The target is a nuclear transport factor 2 family protein from Pseudomonadota.

Target sequence: MNKIKLLSITMTLFTFFLPALSYADALTGKEYQAVVKTAYDYFNGAANGDQALLANAFDMEFGDVKMITVNKDTAKETIKTVPLKAFSSYFTKATKDTWVANILSVDIVDDKMAMVKLDFDTPKTHYIDYLVMYKRENGWRIVNKTFVAKKK

Starting binder, a 70-residue minibinder: MTLREKVKKILKEVKRRMEAGEDVDDLVKQLEEIAREAKRAKAKDHIEPLITILLFFIQQGDTDALDPFL

A model of the two together, with the target as the first chain:
Amino acid sequence: MNKIKLLSITMTLFTFFLPALSYADALTGKEYQAVVKTAYDYFNGAANGDQALLANAFDMEFGDVKMITVNKDTAKETIKTVPLKAFSSYFTKATKDTWVANILSVDIVDDKMAMVKLDFDTPKTHYIDYLVMYKRENGWRIVNKTFVAKKK
Amino acid sequence: MTLREKVKKILKEVKRRMEAGEDVDDLVKQLEEIAREAKRAKAKDHIEPLITILLFFIQQGDTDALDPFL
Repeated sequence: MNKIKLLSITMTLFTFFLPALSYADALTGKEYQAVVKTAYDYFNGAANGDQALLANAFDMEFGDVKMITVNKDTAKETIKTVPLKAFSSYFTKATKDTWVANILSVDIVDDKMAMVKLDFDTPKTHYIDYLVMYKRENGWRIVNKTFVAKKK
Repeated sequence: MTLREKVKKILKEVKRRMEAGEDVDDLVKQLEEIAREAKRAKAKDHIEPLITILLFFIQQGDTDALDPFL
């Protein structure tokens, strides 16, 4: 009699955990695919002058890009900040160059925050991007781009 | 002529000089003045932040990076 009751409890606990593990694994894989897609929407939006892809990639209200500039006379560094909405308007047409996107790393915290390290590879320059994202109501969005230019 | 069209004309000459190894400091100063003019006028065409991006690419010496604006 005790063996039957113990077996019933064991089966109940096992069944309870199986759907949760399967759901968590599927959600994690889904979030990875969505984060990578957001990075590619930026790259392909930029490469093609595609404003719809850029709007799917960027947080147009709160997003920014930061870049380091150097005063050539004083050697003083400063950080410039530009809204991603303004940055998106820079890309008005398809590039004639060969551009390549290389995803170097992806780091995801829950279904909340992510970082993608992207090599935005252009003919003269590797632009190494850190793309920080939040998951917003309408999906993953880049809220910050910070980068360095590595001349070839 | 719009501020964007003024910037585009200056940038064509910037690109030509950079490819020829010529100095662009006078043109950079003109771009900076247009950015100040746009900021004072509260222009809604994004030209001030776009000039910030352009000046970054000019500083990098990446003439091909100027093409999406041209």

All structures here are computed rather than measured, so read every effect on binding as a prediction.

## Trial 1: Ala65Arg + Leu66Ile

Ala65Arg + Leu66Ile, in the binder's fourth helix, weakens predicted binding relative to the starting design, which remains the reference. Arg65 keeps the backbone hydrogen bond to the target's Tyr90 and adds packing against Trp99 and Tyr127, but brings a positive charge near the target's Lys145. The binder's Asp64 also loses its salt bridge to target Lys124. Ile66, like leucine, only grazes Tyr90. Poorer electrostatics may outweigh the added packing.

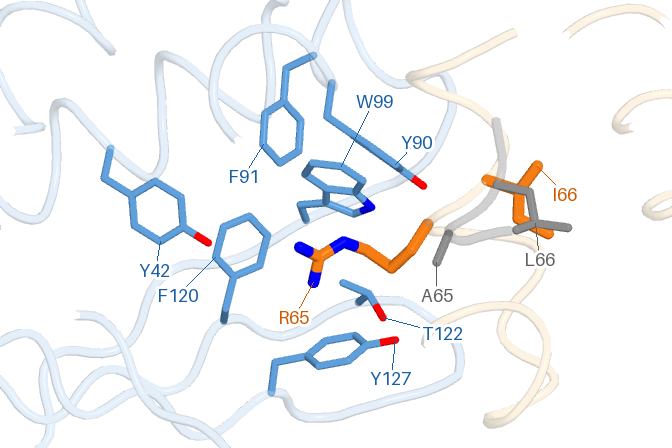
Ala65Arg + Leu66Ile near target Tyr90, Trp99 and Tyr127, with old side chains in gray, new ones in orange and target residues in blue. In every panel, a dashed line is a polar contact in that particular model; the text counts only contacts that most of the models share.

## Trial 2: Arg4Tyr + Pro68Trp

Arg4Tyr + Pro68Trp likely leaves complex formation about the same, and is not kept. Pro68, in the fourth helix, rests against the target's Tyr90, Phe91 and Trp99. Tryptophan retains that packing and reaches Thr122 and Tyr127, but gives up a backbone hydrogen bond to target Thr92, so gain and loss may cancel. Binder position 4 stays at the fringe of the interface.

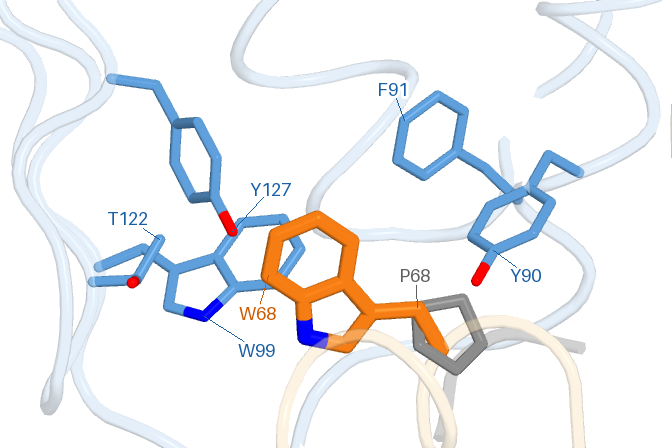
Pro68Trp among target Tyr90, Phe91, Trp99, Thr122 and Tyr127.

## Trial 3: Lys44Thr + Gln60Glu

I'd call Lys44Thr + Gln60Glu a predicted winner, and it becomes the reference. Binder position 44, in a loop, has no lasting target contact either way. Glu60, in the third helix, still lies against the target's Ala149 but loses a backbone hydrogen bond to Lys151. Its neighbors engage more: Phe56 reaches target Ala149, and Gln59 packs against Thr69 and hydrogen-bonds to the Ile68 backbone. The helix may be better seated, though neither replacement can claim sole credit.

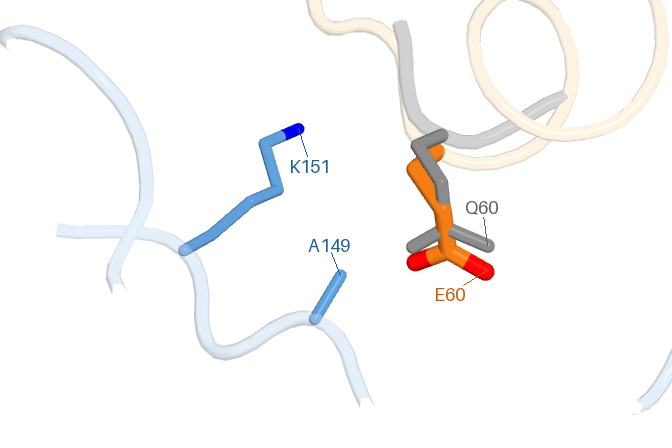
Gln60Glu beside target Ala149 and Lys151.

## Trial 4: Gln59Glu + Glu60Gln

The Gln59Glu + Glu60Gln variant is predicted to bind less tightly than the reference, and is dropped. Glu59 keeps a hydrogen bond to the target's Val70 backbone but loses the one to Ile68, along with its packing on Thr69 and Val70. Gln60 regains the bond to target Lys151, while the binder's Phe56 leaves Ala149. In this background, the swap largely undoes the contacts just gained.

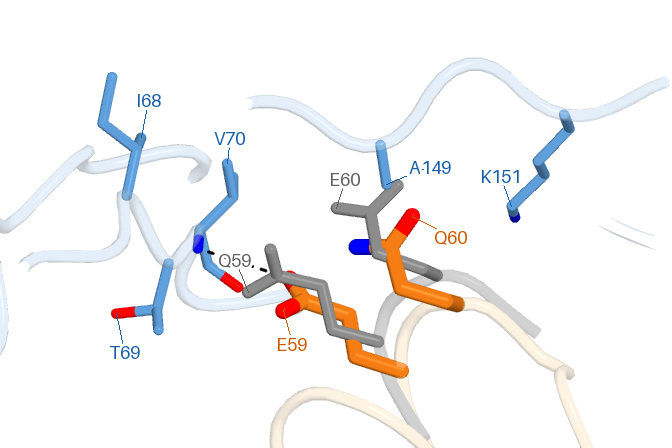
Gln59Glu + Glu60Gln with target Ile68, Thr69, Val70, Ala149 and Lys151.

## Trial 5: Arg4Ala + Glu60Asp

Following Arg4Ala + Glu60Asp, the modeled complex shows sharply impaired binding, so the reference stands. Ala4 loses arginine's light touch on the target's Ser89 and Thr92. Asp60, a carbon shorter than glutamate, trades packing on target Ala149 for a backbone hydrogen bond to Lys151, and the binder's Gln59 lets go of Ile68 and Thr69. These modest changes don't fully explain so large a drop.

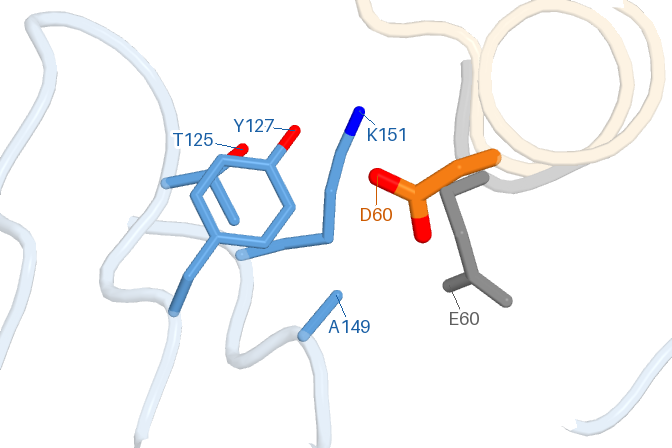
Glu60Asp near target Thr125, Tyr127, Ala149 and Lys151.

## Trial 6: Asp23Trp + Asp25Ala

Asp23Trp + Asp25Ala, at the start of the binder's second helix and the loop before it, weakens predicted binding and is set aside. Each aspartate forms a salt bridge with the target's Lys72, whereas neither new side chain holds a steady target contact. Leaving that lysine without its acidic partners is the likely cost.

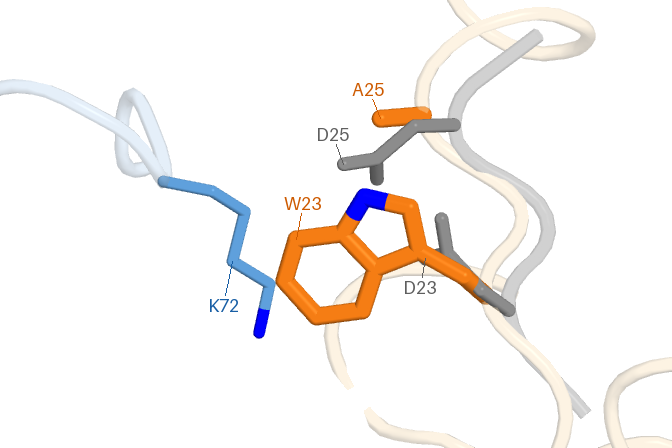
Asp23Trp + Asp25Ala beside target Lys72.

## Trial 7: Glu60Lys + Pro68Lys

Glu60Lys + Pro68Lys likely disfavors complex formation strongly, and is discarded. Lys60 only brushes the target's Ala149 and Lys151. Lys68 keeps contact with target Tyr90 and adds Thr95, Trp99 and a hydrogen bond to the Lys93 backbone. Meanwhile, the binder's Gln59 loses Ile68 and Thr69, and Asp62 loses its hydrogen bond to Tyr127. Extra positive charge plausibly suits this lysine-rich surface poorly.

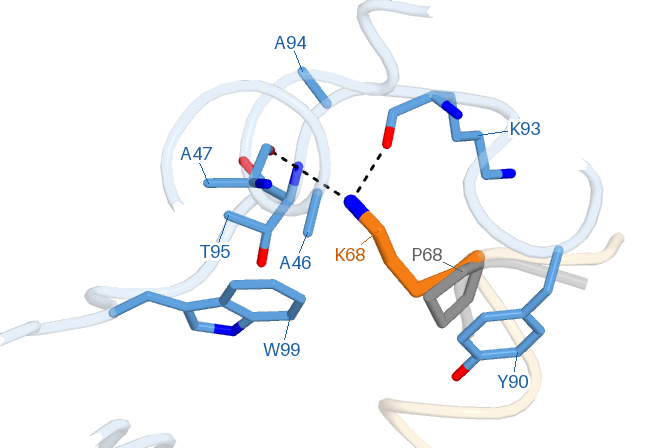
Pro68Lys near target Tyr90, Lys93, Thr95 and Trp99.

## Trial 8: Leu54Tyr + Phe56Glu + Leu66Tyr

I'd call Leu54Tyr + Phe56Glu + Leu66Tyr a heavy loser for predicted binding, and the reference stays. The variant has no reliable modeled position on the target, so only the old contacts offer clues. The binder's Phe56 covers target Met67, Phe147 and Ala149, a hydrophobic patch where a charged glutamate would be costly to bury. The new tyrosines could also crowd the target's Tyr90, which Leu54 leans on and Leu66 grazes.

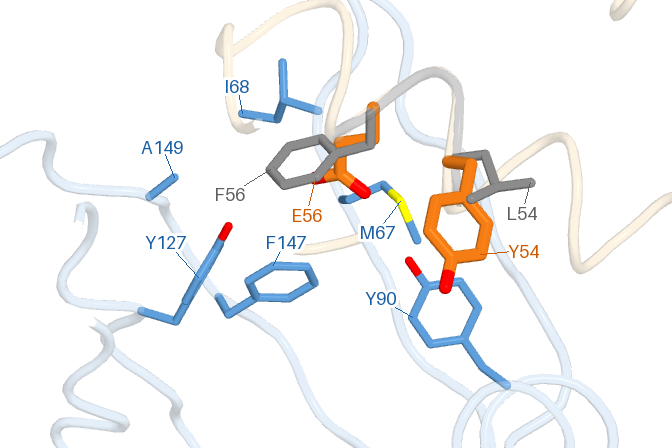
Phe56Glu and Leu54Tyr, with the variant laid onto the reference's pose, near target Met67, Tyr90, Phe147 and Ala149.

## Trial 9: Phe57His + Gln59Glu

The Phe57His + Gln59Glu variant is predicted to bind more tightly than the reference, and takes its place. His57, smaller and more polar than phenylalanine, keeps the target's Tyr127 but leaves Tyr90. Glu59 loses its hold on target Ile68, Thr69 and Val70. The gains come elsewhere in the binder: Arg4 hydrogen-bonds to the Ser89 backbone, Asp62 packs against Lys124, and Pro68 against Phe91. Contacts at the replaced positions don't explain the improvement, and Gln59Glu was also part of a losing pair in trial 4.

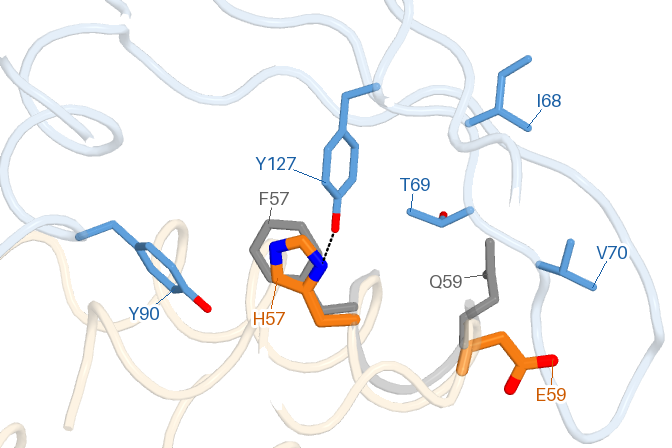
Phe57His + Gln59Glu with target Ile68, Thr69, Val70, Tyr90 and Tyr127.

## Trial 10: Glu60Phe + Ala65Leu + Phe69Lys

Following Glu60Phe + Ala65Leu + Phe69Lys, predicted binding is severely impaired, and the variant is dropped. Phe60 spreads over the target's Thr125, Ala149 and Lys151. However, Leu65 loses its backbone hydrogen bond to target Tyr90, and Lys69 abandons Tyr90 for Ser89 and Thr92. The binder's His46 and Pro49 also leave target Ala86. Disturbing the fourth helix's grip on Tyr90 may cost more than the new packing returns.

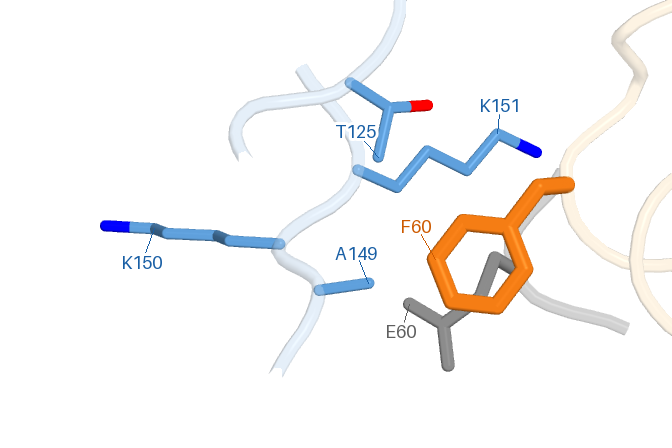
Glu60Phe against target Thr125, Ala149, Lys150 and Lys151.

## Trial 11: Glu60Asp + Leu70Asp

Glu60Asp + Leu70Asp, the latter at the binder's C-terminus, weakens predicted binding and is not kept. Asp60 exchanges the backbone hydrogen bond to the target's Lys151 for a hydrogen bond to Thr125. Asp70 only skims target Thr92 and Lys93, forming no salt bridge. The binder's Arg4 loses its bond to Ser89, and Pro68 comes off Trp99, which may account for the decline.

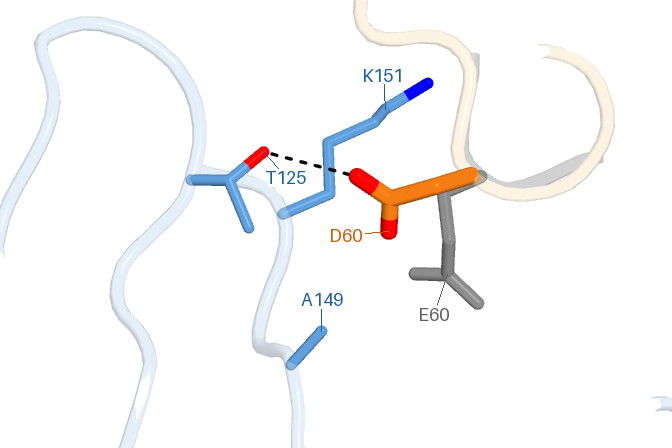
Glu60Asp near target Thr125, Ala149 and Lys151.

## Trial 12: Ile53Phe + His57Asn + Asp62Leu

Ile53Phe + His57Asn + Asp62Leu likely disfavors complex formation, so the reference holds. Phe53, in the middle of the third helix, keeps the target's Phe87 and Tyr90 but trades Val82 for Met67. Asn57 swaps packing on target Tyr127 for a hydrogen bond to Tyr90. Leu62 moves from target Lys124 and Thr125 to Ala149 and Lys151. The binder's Asp64 gains hydrogen bonds, but these apparently don't compensate for the rearranged packing.

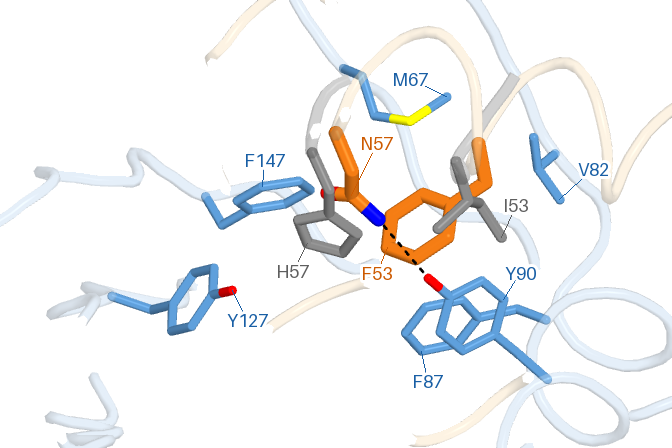
Ile53Phe and His57Asn among target Met67, Val82, Phe87, Tyr90 and Tyr127.

## Trial 13: Asp25Leu + Phe69Leu

I'd call Asp25Leu + Phe69Leu a predicted loser, and it goes no further. Leu25 cannot make aspartate's salt bridge to the target's Lys72, echoing trial 6. Leu69 still touches target Tyr90 but loses the backbone hydrogen bond to it, and the neighboring Pro68 loses Phe91 and a backbone bond to Thr92. An aromatic ring may seat this end of the binder better, though either replacement could be responsible.

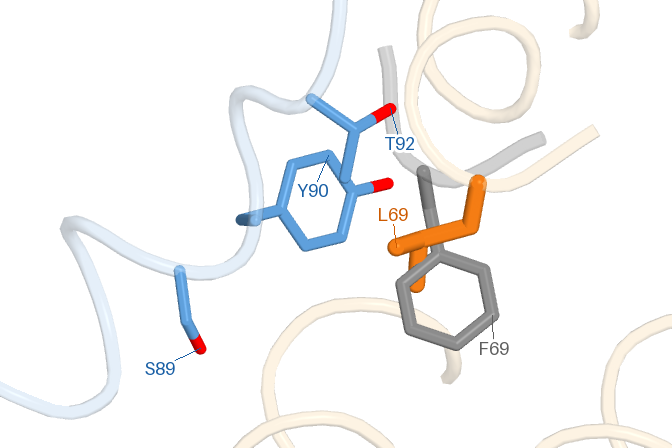
Phe69Leu beside target Ser89, Tyr90 and Thr92.

## Trial 14: Glu60Trp + Pro68Phe

The Glu60Trp + Pro68Phe variant is expected to bind less tightly than the reference, and is set aside. Trp60 lies across the target's Thr125 and Ala149 through Lys151. Phe68 gains target Lys93 and Thr95 but loses Phe91 and a backbone bond to Thr92. Elsewhere in the binder, Leu54 leaves Tyr90, Phe56 shifts from Ala149 to Tyr127, and Arg4 releases Ser89. The larger rings seem to win surface at the expense of the existing fit.

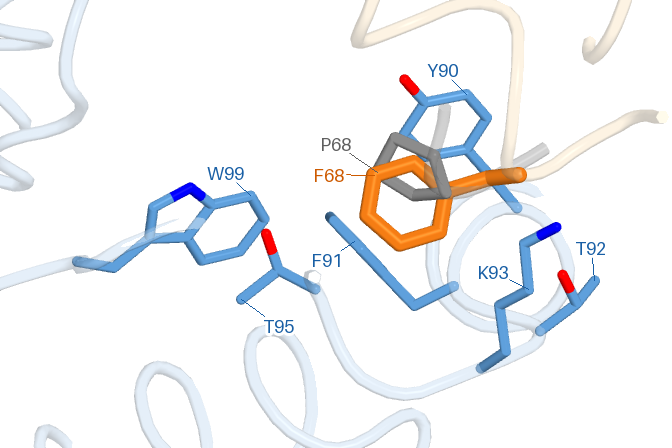
Pro68Phe among target Tyr90, Phe91, Thr92, Lys93, Thr95 and Trp99.

## Trial 15: Leu54Ile + Glu60Gln + Leu66Phe

Following Leu54Ile + Glu60Gln + Leu66Phe, the modeled complex shows improved binding, and this becomes the reference. Ile54 touches the target's Tyr90 more lightly than leucine, Phe66 still only grazes it, and Gln60 keeps the backbone bond to target Lys151. The visible gain is at the binder's Glu59, which now packs against Thr69 and hydrogen-bonds to the Val70 backbone. Glu59 with Gln60 fared worse in trial 4, so the pair's value appears to depend on its surroundings.

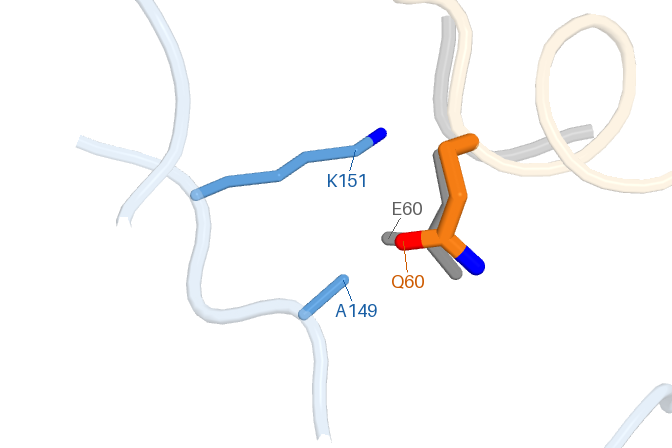
Glu60Gln beside target Ala149 and Lys151.

## Trial 16: Lys42Gly + Phe66Leu

Lys42Gly + Phe66Leu, in a binder loop and the fourth helix, leaves predicted binding essentially as is, and is not adopted. Position 42 makes no steady target contact, and position 66 skims the target's Tyr90 with either side chain. New contacts from the binder's His57 to Tyr90 and Thr63 to Lys124 bring no evident benefit. This suggests Phe66 was not the main source of the previous gain.

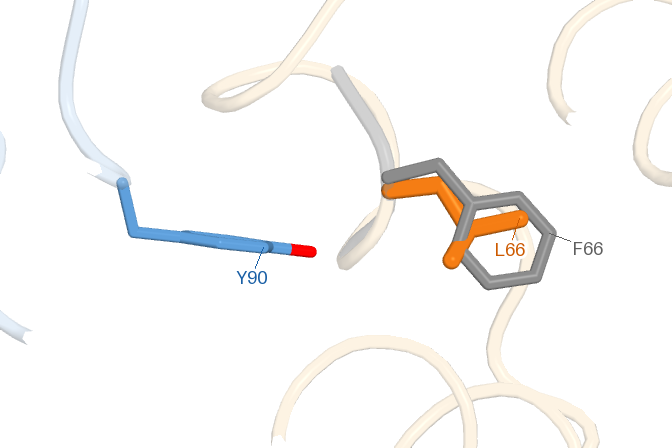
Phe66Leu next to target Tyr90.

## Trial 17: Thr52Gln + His57Met

Thr52Gln + His57Met likely disfavors complex formation, leaving the reference in place. Thr52, in the third helix, sits against the target's Lys80 and Val82, whereas the longer, more flexible glutamine only brushes them and Met67. Met57 retains target Tyr127, but the binder's Phe56 loses Ala149, and Asp62 trades packing on Lys124 for a hydrogen bond to Tyr127. Looser packing along the helix is a plausible cause.

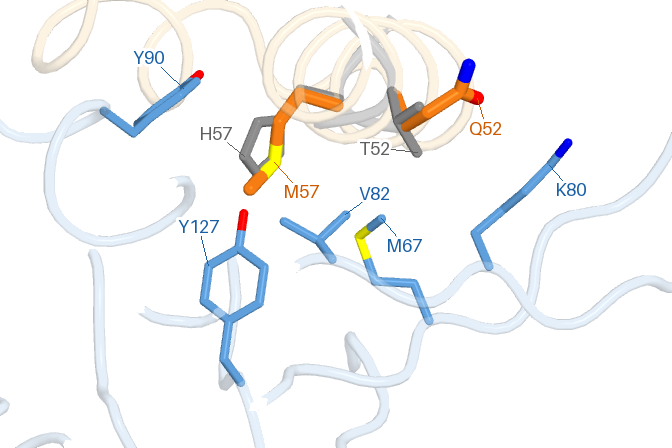
Thr52Gln + His57Met near target Met67, Lys80, Val82, Tyr90 and Tyr127.

## The resulting design

The best design comes from trial 15 and carries Lys44Thr + Leu54Ile + Phe57His + Gln59Glu + Leu66Phe, with position 60 back at glutamine. It has a confidently modeled interface and is predicted to bind far better than the start.

Final sequence: MTLREKVKKILKEVKRRMEAGEDVDDLVKQLEEIAREAKRAKATDHIEPLITIILFHIEQGDTDAFDPFL

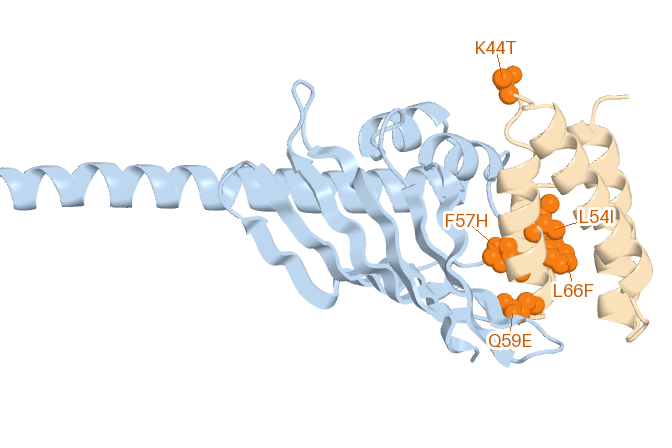
The final complex, with the target in pale blue, the binder in pale orange and side chains that differ from the start as orange spheres.

## What this target wants

Because replacements always came in groups, single-position preferences are inferences. The predictions favor a largely hydrophobic third helix, with binder Pro49, Leu50 and Ile53 covering the target's Val82, Ala86, Phe87 and Tyr90. They favor a compact Thr52, Phe56 on the target's Met67–Phe147–Ala149 patch, and a ring such as histidine at 57 against target Tyr127. In the fourth helix, a small Ala65, Pro68 and an aromatic Phe69 hold the target's Tyr90 region through packing and backbone hydrogen bonds.

Around that core, the predictions favor acidic binder residues facing target lysines: Asp25, and possibly Asp23, at Lys72, and Asp62 and Asp64 near Lys124. Glutamate or glutamine suits binder positions 59 and 60, depending on context, while 42 and 66 appear tolerant.

The things to avoid, by these predictions, are charge at binder position 56, added positive charge at 60, 65, 68 or 69, loss of the acids facing target Lys72, and aspartate or a bulky ring at 60. Larger side chains often add contacts here without improving predicted binding.